Engineer: The target is a SipL SPOCS domain-containing protein from Clostridium, possibly just one domain of it: MSCNCSLEQNYKVIGLCDVKKINDGKKIEPKKSWVQITIPEILTIPECKPTIEEIDKIYISAKVNSVRIIKTPKSPKNDKGEFIPGKEGTILTGRKLLVDGSLCQTIVYTANNRAQTVHAANFEIPFCVHIVIDEDANIELDKYCVDICIEDVFATVVDKKNIFKNVTLFLQAKKEKNPHC

The starting minibinder is: GRKFSRRFLRSVEQFLEKKFGKEAVIKILELVRKNGIEAAEKLIKNSEKSDRMLFRIVKNILQ

Predicted structure:
């Protein structure tokens, strides 16, 4: 812990999404084709690296490892053929994407040593999420691309070797006109 | 200080319960609620490493 008693975190995050790209003038469907998740984790600096005093920068990216369309239960429909929302407004269309991905992270930090040397540690964290998609999605013929927006990163040093980090992701599914996704 | 959404706080609480155990999380949260952060830090000073780590995470989120 430095002599500064402030717990304000002054680190630069490289890899946050461009808000303009998320809101490119297209209307986001209220109940399908996207999901927001958080991924909390404790990252431990390897023993071969010096202990941490302060986070300087975080490089972060997310990649999609696989996307599959799966059949799931449907919400019931009313007499007009409209889905009846469940508790908290949930609508289940009978189709979801199963998305496997990874967060790839590099923590650049100032070491807890006399020379205050700068070091980097790399971490890869897997995740798996579901995205509700169109009822008429064809499991065999349709292809979906998933765009991942890293909305926010909260990170804090919790001891000489450990960092608590929480990442907020917004994932958006788009049906691909070109089958190559 | 930063404000955190309900979703953020709930996900963090669930993660901490999985990582440290529900009883430990309840213990630390009650310690902070009853005593405030500064006094809780003194009270946890000589506790096990896992309790001190959990407290530090909670402290840094609340500040």
């Amino acid at each position: 812990m430095s002599c500064n008693c402030s717990l304000e975190q002054n680190y630069k995050v490289i890899g946050l999404c461009d808000v303009k790209k998320i809101n490119d003038g297209k209307k986001i469907e209220p109940k399908k084709s996207w999901v927001q998740i958080t991924i909390p984790e404790i990252l431990t600096i390897p023993e071969c690296k010096p202990t941490i005093e302060e986070i300087d920068k975080i490089y972060i990216s997310a990649k999609v490892n696989s996307v599959r369309i799966i059949k799931t239960p449907k919400s019931p429909k009313n007499d007009k053929g409209e889905f009846i929302p469940g508790k908290e407004g949930t609508i289940l269309t009978g189709r979801k994407l199963l998305v496997d991905g990874s967060l790839c992270q590099t923590i650049v930090y100032t070491a807890n040593n006399r020379a205050q040397t700068v070091h980097a540690a790399n971490f890869e964290i897997p995740f798996c999420v579901h995205i509700v998609i169109d009822e008429d999605a064809n499991i065999e013929l349709d292809k979906y691309c998933v765009d991942i927006c890293i909305e926010d990163v909260f990170a804090t040093v919790v001891d000489k070797k450990n960092i608590f980090k929480n990442v907020t992701l917004f994932l958006q599914a788009k049906k691909e006109k070109n089958p190559h996704c | 200080g930063r404000k955190f959404s309900r979703r953020f706080l709930r996900s963090v609480e669930q993660f901490l319960e999985k990582k440290f155990g529900k009883e430990a999380v309840i213990k630390i949260l009650e310690l902070v609620r009853k005593n405030g952060i500064e006094a809780a830090e003194k009270l946890i000073k000589n506790s096990e490493k896992s309790d001190r780590m959990l407290f530090r995470i909670v402290k840094n989120i609340l500040q």

How does it sit?

Analyst: It lies mainly against the target's strands. In binder helix 1, R7 and S11 hydrogen-bond to the target's Q36 and T38, while F8, V12, F15, K19 and F20 cover a surface that includes I42, F154 and F164. Helix 4 meets the target around T156 and V158, and the opening loop reaches D152 and F154. All structures and binding changes here are computed, not measured.

Engineer: The binder's R56, in helix 4, rests against the target's V158. Would R56->M be a step backward?

Analyst: No, it is a predicted step forward, and it becomes the template. M56 keeps the V158 contact, though the binder's N60 loses its hydrogen bond to the backbone of target V157. An uncharged, oily chain probably suits valine better.

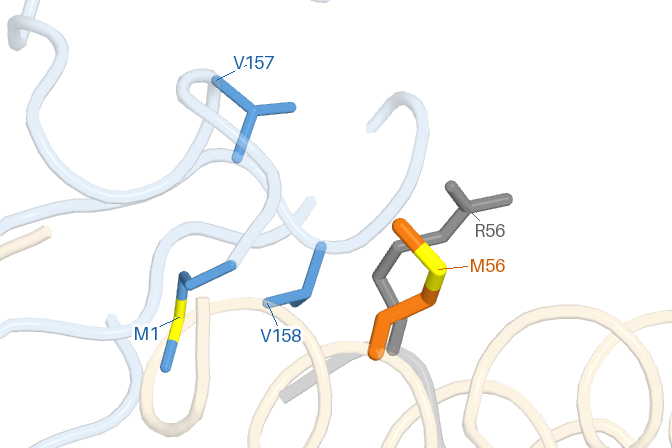
R56->M near target V157 and V158, with the old side chain gray, the new one orange and target residues blue. Here and below, any dashes link polar atoms that lie close in one sampled model; the description keeps to bonds found in a majority of the models.

Engineer: Next door, I57 touches the target's I42, V158 and F164. Does I57->L reduce affinity?

Analyst: Yes, predicted affinity falls, so I57 stays. The variant's placement is too uncertain to read contacts from.

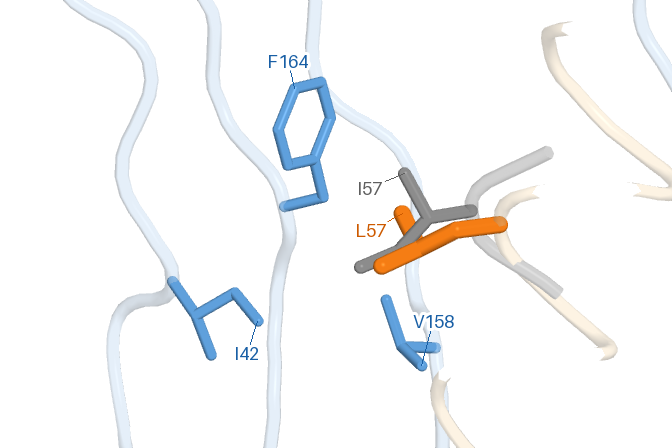
I57->L with target I42, V158 and F164.

Engineer: In the template, R7 of helix 1 only grazes the target's Q36 and T38. If R7->L were the only difference, would binding remain the same?

Analyst: No, it is predicted to increase, and L7 joins the template. Leucine settles against the target's Q36, I37 and T38. A compact nonpolar group may cover this strand better than a long, charged one.

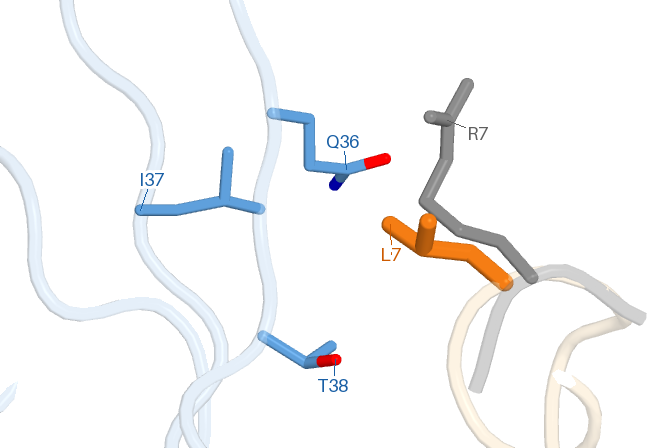
R7->L with target Q36, I37 and T38.

Engineer: With L7 in place, I57 still meets the target's I42, V158 and F164. Would I57->L be a step backward here?

Analyst: Yes, predicted binding worsens greatly. L57 keeps V158 and F164 but loses I42. Leucine is the same size as isoleucine, so the position of the branch likely matters.

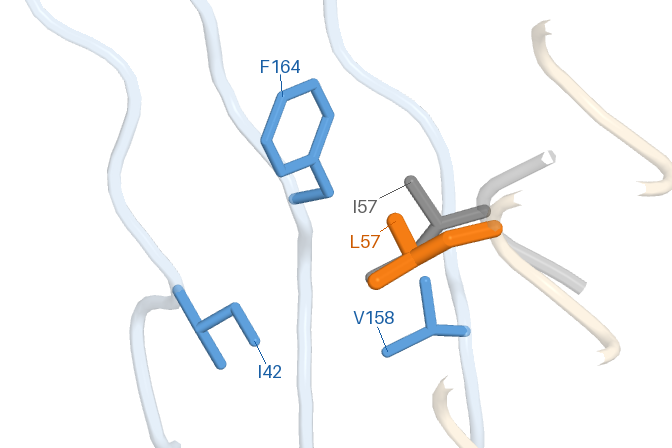
I57->L in the L7 template, with target I42, V158 and F164.

Engineer: R2, in the binder's opening loop, forms salt bridges with the target's E8 and D152. Does R2->N reduce affinity?

Analyst: Yes, the prediction is lower. N2 holds no lasting contact with the target, presumably because a short, neutral side chain cannot pair with those acids.

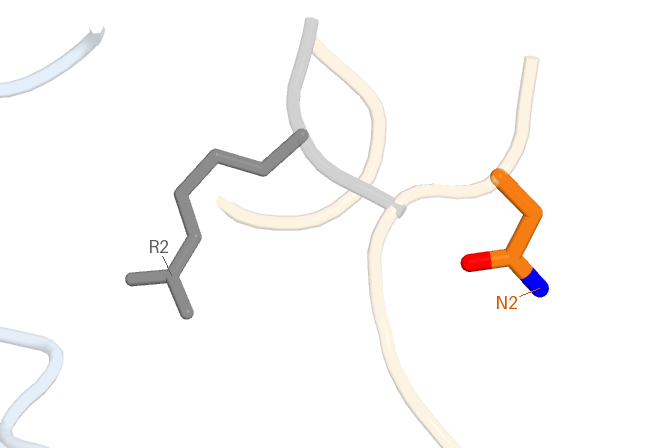
R2->N, with the old binder laid onto the new pose and no target residue close enough to draw.

Engineer: F4, in the same loop, leans on the target's F154. With F4->L alone, would binding remain the same?

Analyst: No, it is expected to drop sharply. L4 fails to hold F154, and the binder's L7 loses target I37. The ring seems to supply reach and a broad face that leucine lacks.

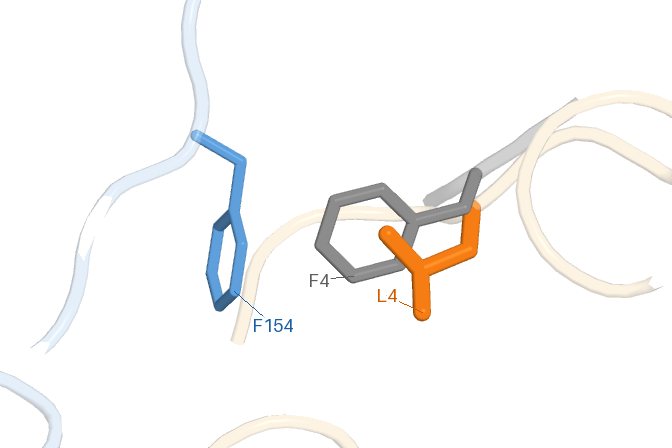
F4->L with target F154.

Engineer: L7 covers the target's Q36, I37 and T38. Would L7->E be a step backward?

Analyst: Yes, modelled binding worsens. E7 makes no consistent contact, although the binder's M53 picks up target I42. A charged carboxylate probably prefers water to this strand.

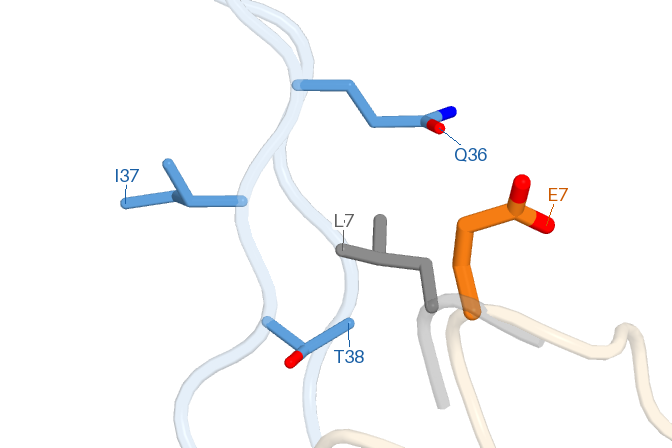
L7->E with target Q36, I37 and T38.

Engineer: F8, in helix 1, sits against the target's F154 and N166. Does F8->L reduce affinity?

Analyst: Yes, computed affinity falls. L8 loses its hold and the binder shifts: its I61 gains target F164, but L7 comes away from Q36, I37 and T38. The larger ring may help seat the whole helix.

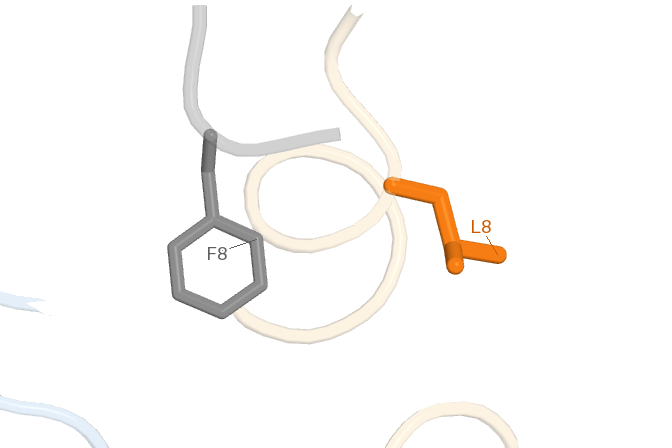
F8->L, with the old binder laid onto the new pose and no target residue close enough to draw.

Engineer: A turn along, V12 touches the target's F164. If only V12->S differed, would binding remain the same?

Analyst: Yes, it is predicted to stay about level, so the template keeps valine. S12 gives up F164 for a hydrogen bond to target N166, while the binder's I61 gains F164. The gains and the loss plausibly cancel.

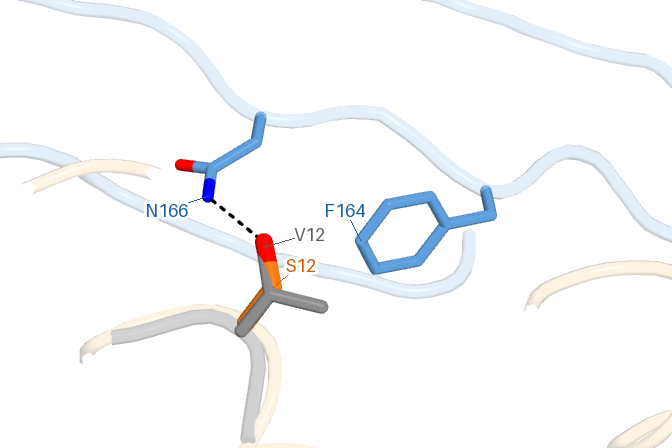
V12->S with target F164 and N166.

Engineer: Starting again from V12 against the target's F164, would V12->T be a step backward?

Analyst: No, the prediction is a step forward, and T12 enters the template. It both touches F164 and hydrogen-bonds to N166, and the binder's R2 gains target F154. Threonine likely combines valine's branched shape with serine's hydroxyl, suiting a spot where nonpolar and polar residues meet.

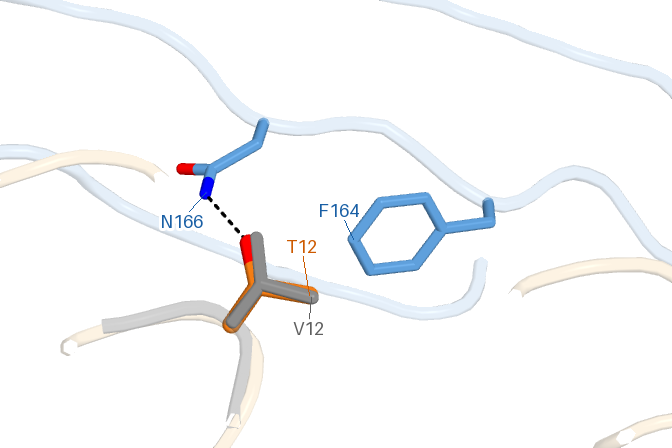
V12->T with target F164 and N166.

Engineer: L7 still lies across the target's Q36, I37 and T38. Does the reversal L7->R reduce affinity?

Analyst: Yes, it reduces the predicted affinity. Yet R7 touches the same residues and adds hydrogen bonds to Q36, including its backbone, so the contacts don't explain the loss. Pulling a charged, flexible chain out of water may cost more than those bonds return.

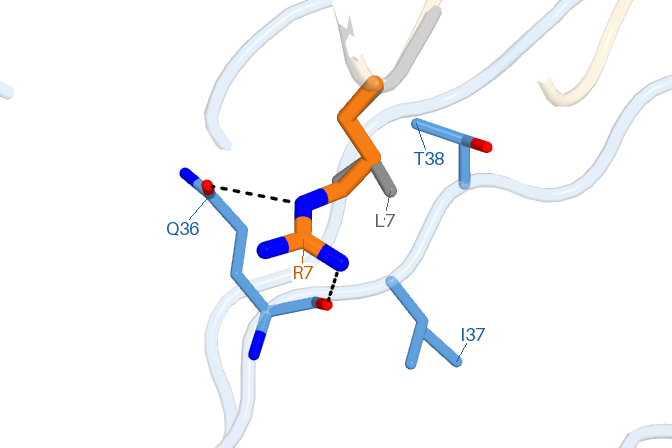
L7->R with target Q36, I37 and T38.

Engineer: F20, in helix 1, rests on the target's I42. With just F20->I, would binding remain the same?

Analyst: No, a large decrease is predicted. I20 has no stable contact with the target. Isoleucine is nonpolar too, but is probably too short or wrongly shaped to reach I42.

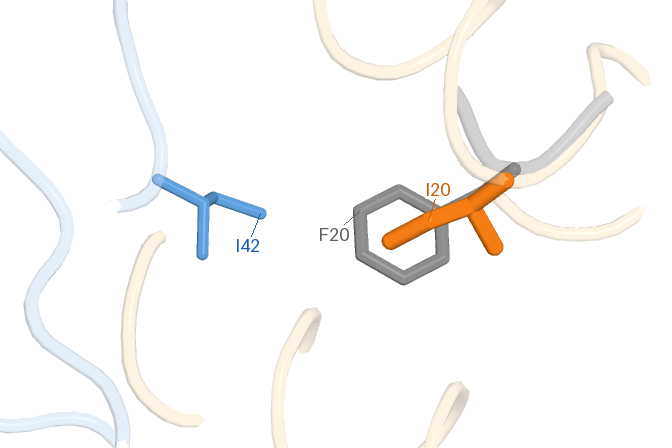
F20->I with target I42.

Engineer: G1, at the binder's tip, has no regular contact with the target. Would G1->R be a step backward?

Analyst: No, in the prediction it is more like standing still, and G1 stays. R1 finds no lasting partner either, perhaps because the chain end is mobile.

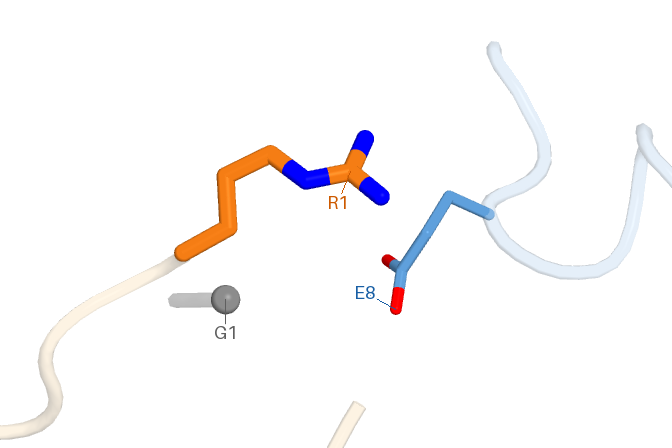
G1->R with target E8.

Engineer: Back to F20 and its contact with the target's I42. Does F20->H reduce affinity?

Analyst: Yes, predicted affinity falls steeply. H20 loses I42, and the binder's R2 loses target F154. Taken with the isoleucine variant, this suggests the position needs a side chain that is both large and nonpolar.

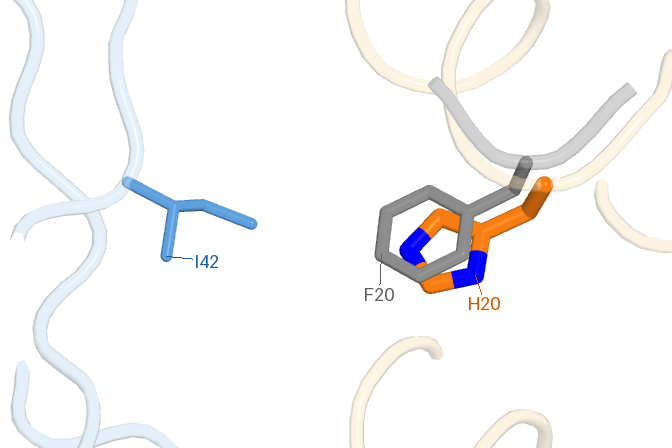
F20->H with target I42.

Engineer: Its neighbor K19 also lies against the target's I42. With K19->F as the sole mutation, would binding remain the same?

Analyst: No, it is predicted to decrease greatly. The variant cannot be placed reliably on the target, so the structural cause is unclear.

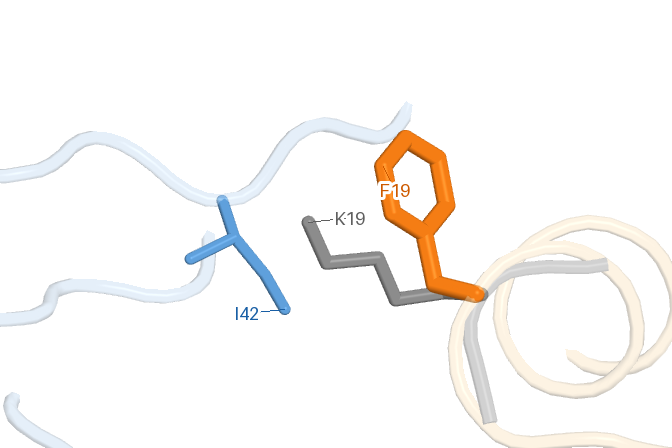
K19->F with target I42, the variant laid onto the earlier design's pose.

Engineer: From that same K19, alongside the target's I42, would K19->R be a step backward?

Analyst: No, it is a computed step forward, and R19 is carried into the template. It only brushes I42, so contacts don't account for the gain. Lysine and arginine both outdo phenylalanine, which hints that a flexible, positive side chain suits this edge.

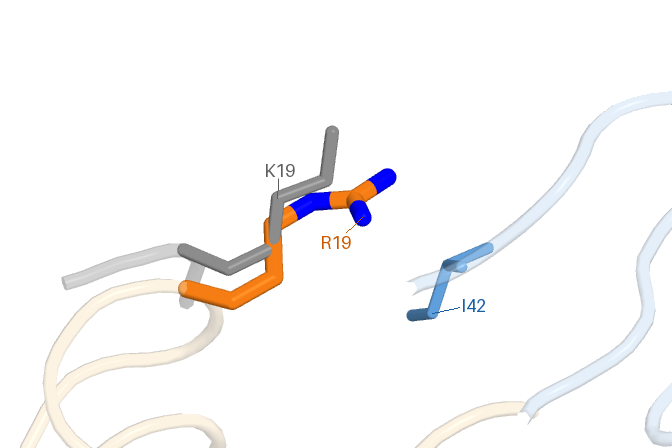
K19->R with target I42.

Engineer: Which design comes out best overall?

Analyst: The one carrying R7->L, V12->T, K19->R and R56->M. It is predicted to bind far better than the start, with a confidently modelled interface.

Its sequence is: GRKFSRLFLRSTEQFLEKRFGKEAVIKILELVRKNGIEAAEKLIKNSEKSDRMLFMIVKNILQ

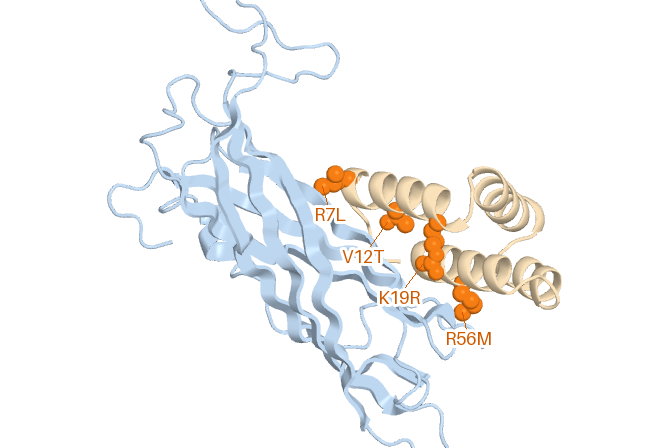
The whole final complex, with the target pale blue, the binder pale orange and side chains that differ from the start as orange spheres.

Engineer: So what does this target want from a binder?

Analyst: The predictions favor well-fitted nonpolar cover for its strands. That means phenylalanine at binder positions 4 and 8 against target F154, and at 20 against I42. It also means isoleucine at 57 against V158 and F164, methionine at 56 on V158, and leucine at 7 across Q36 to T38.

Among polar side chains, they favor arginine at binder position 2 for target D152, threonine at 12 for F164 and N166, and arginine at 19. The binder's S11, F15, M53, N60 and I61 also contact the target, but no variant tests them.

They argue against smaller replacements for the rings at 4, 8 and 20, leucine at 57, phenylalanine at 19, losing the arginine at 2, and a charge of either sign at 7.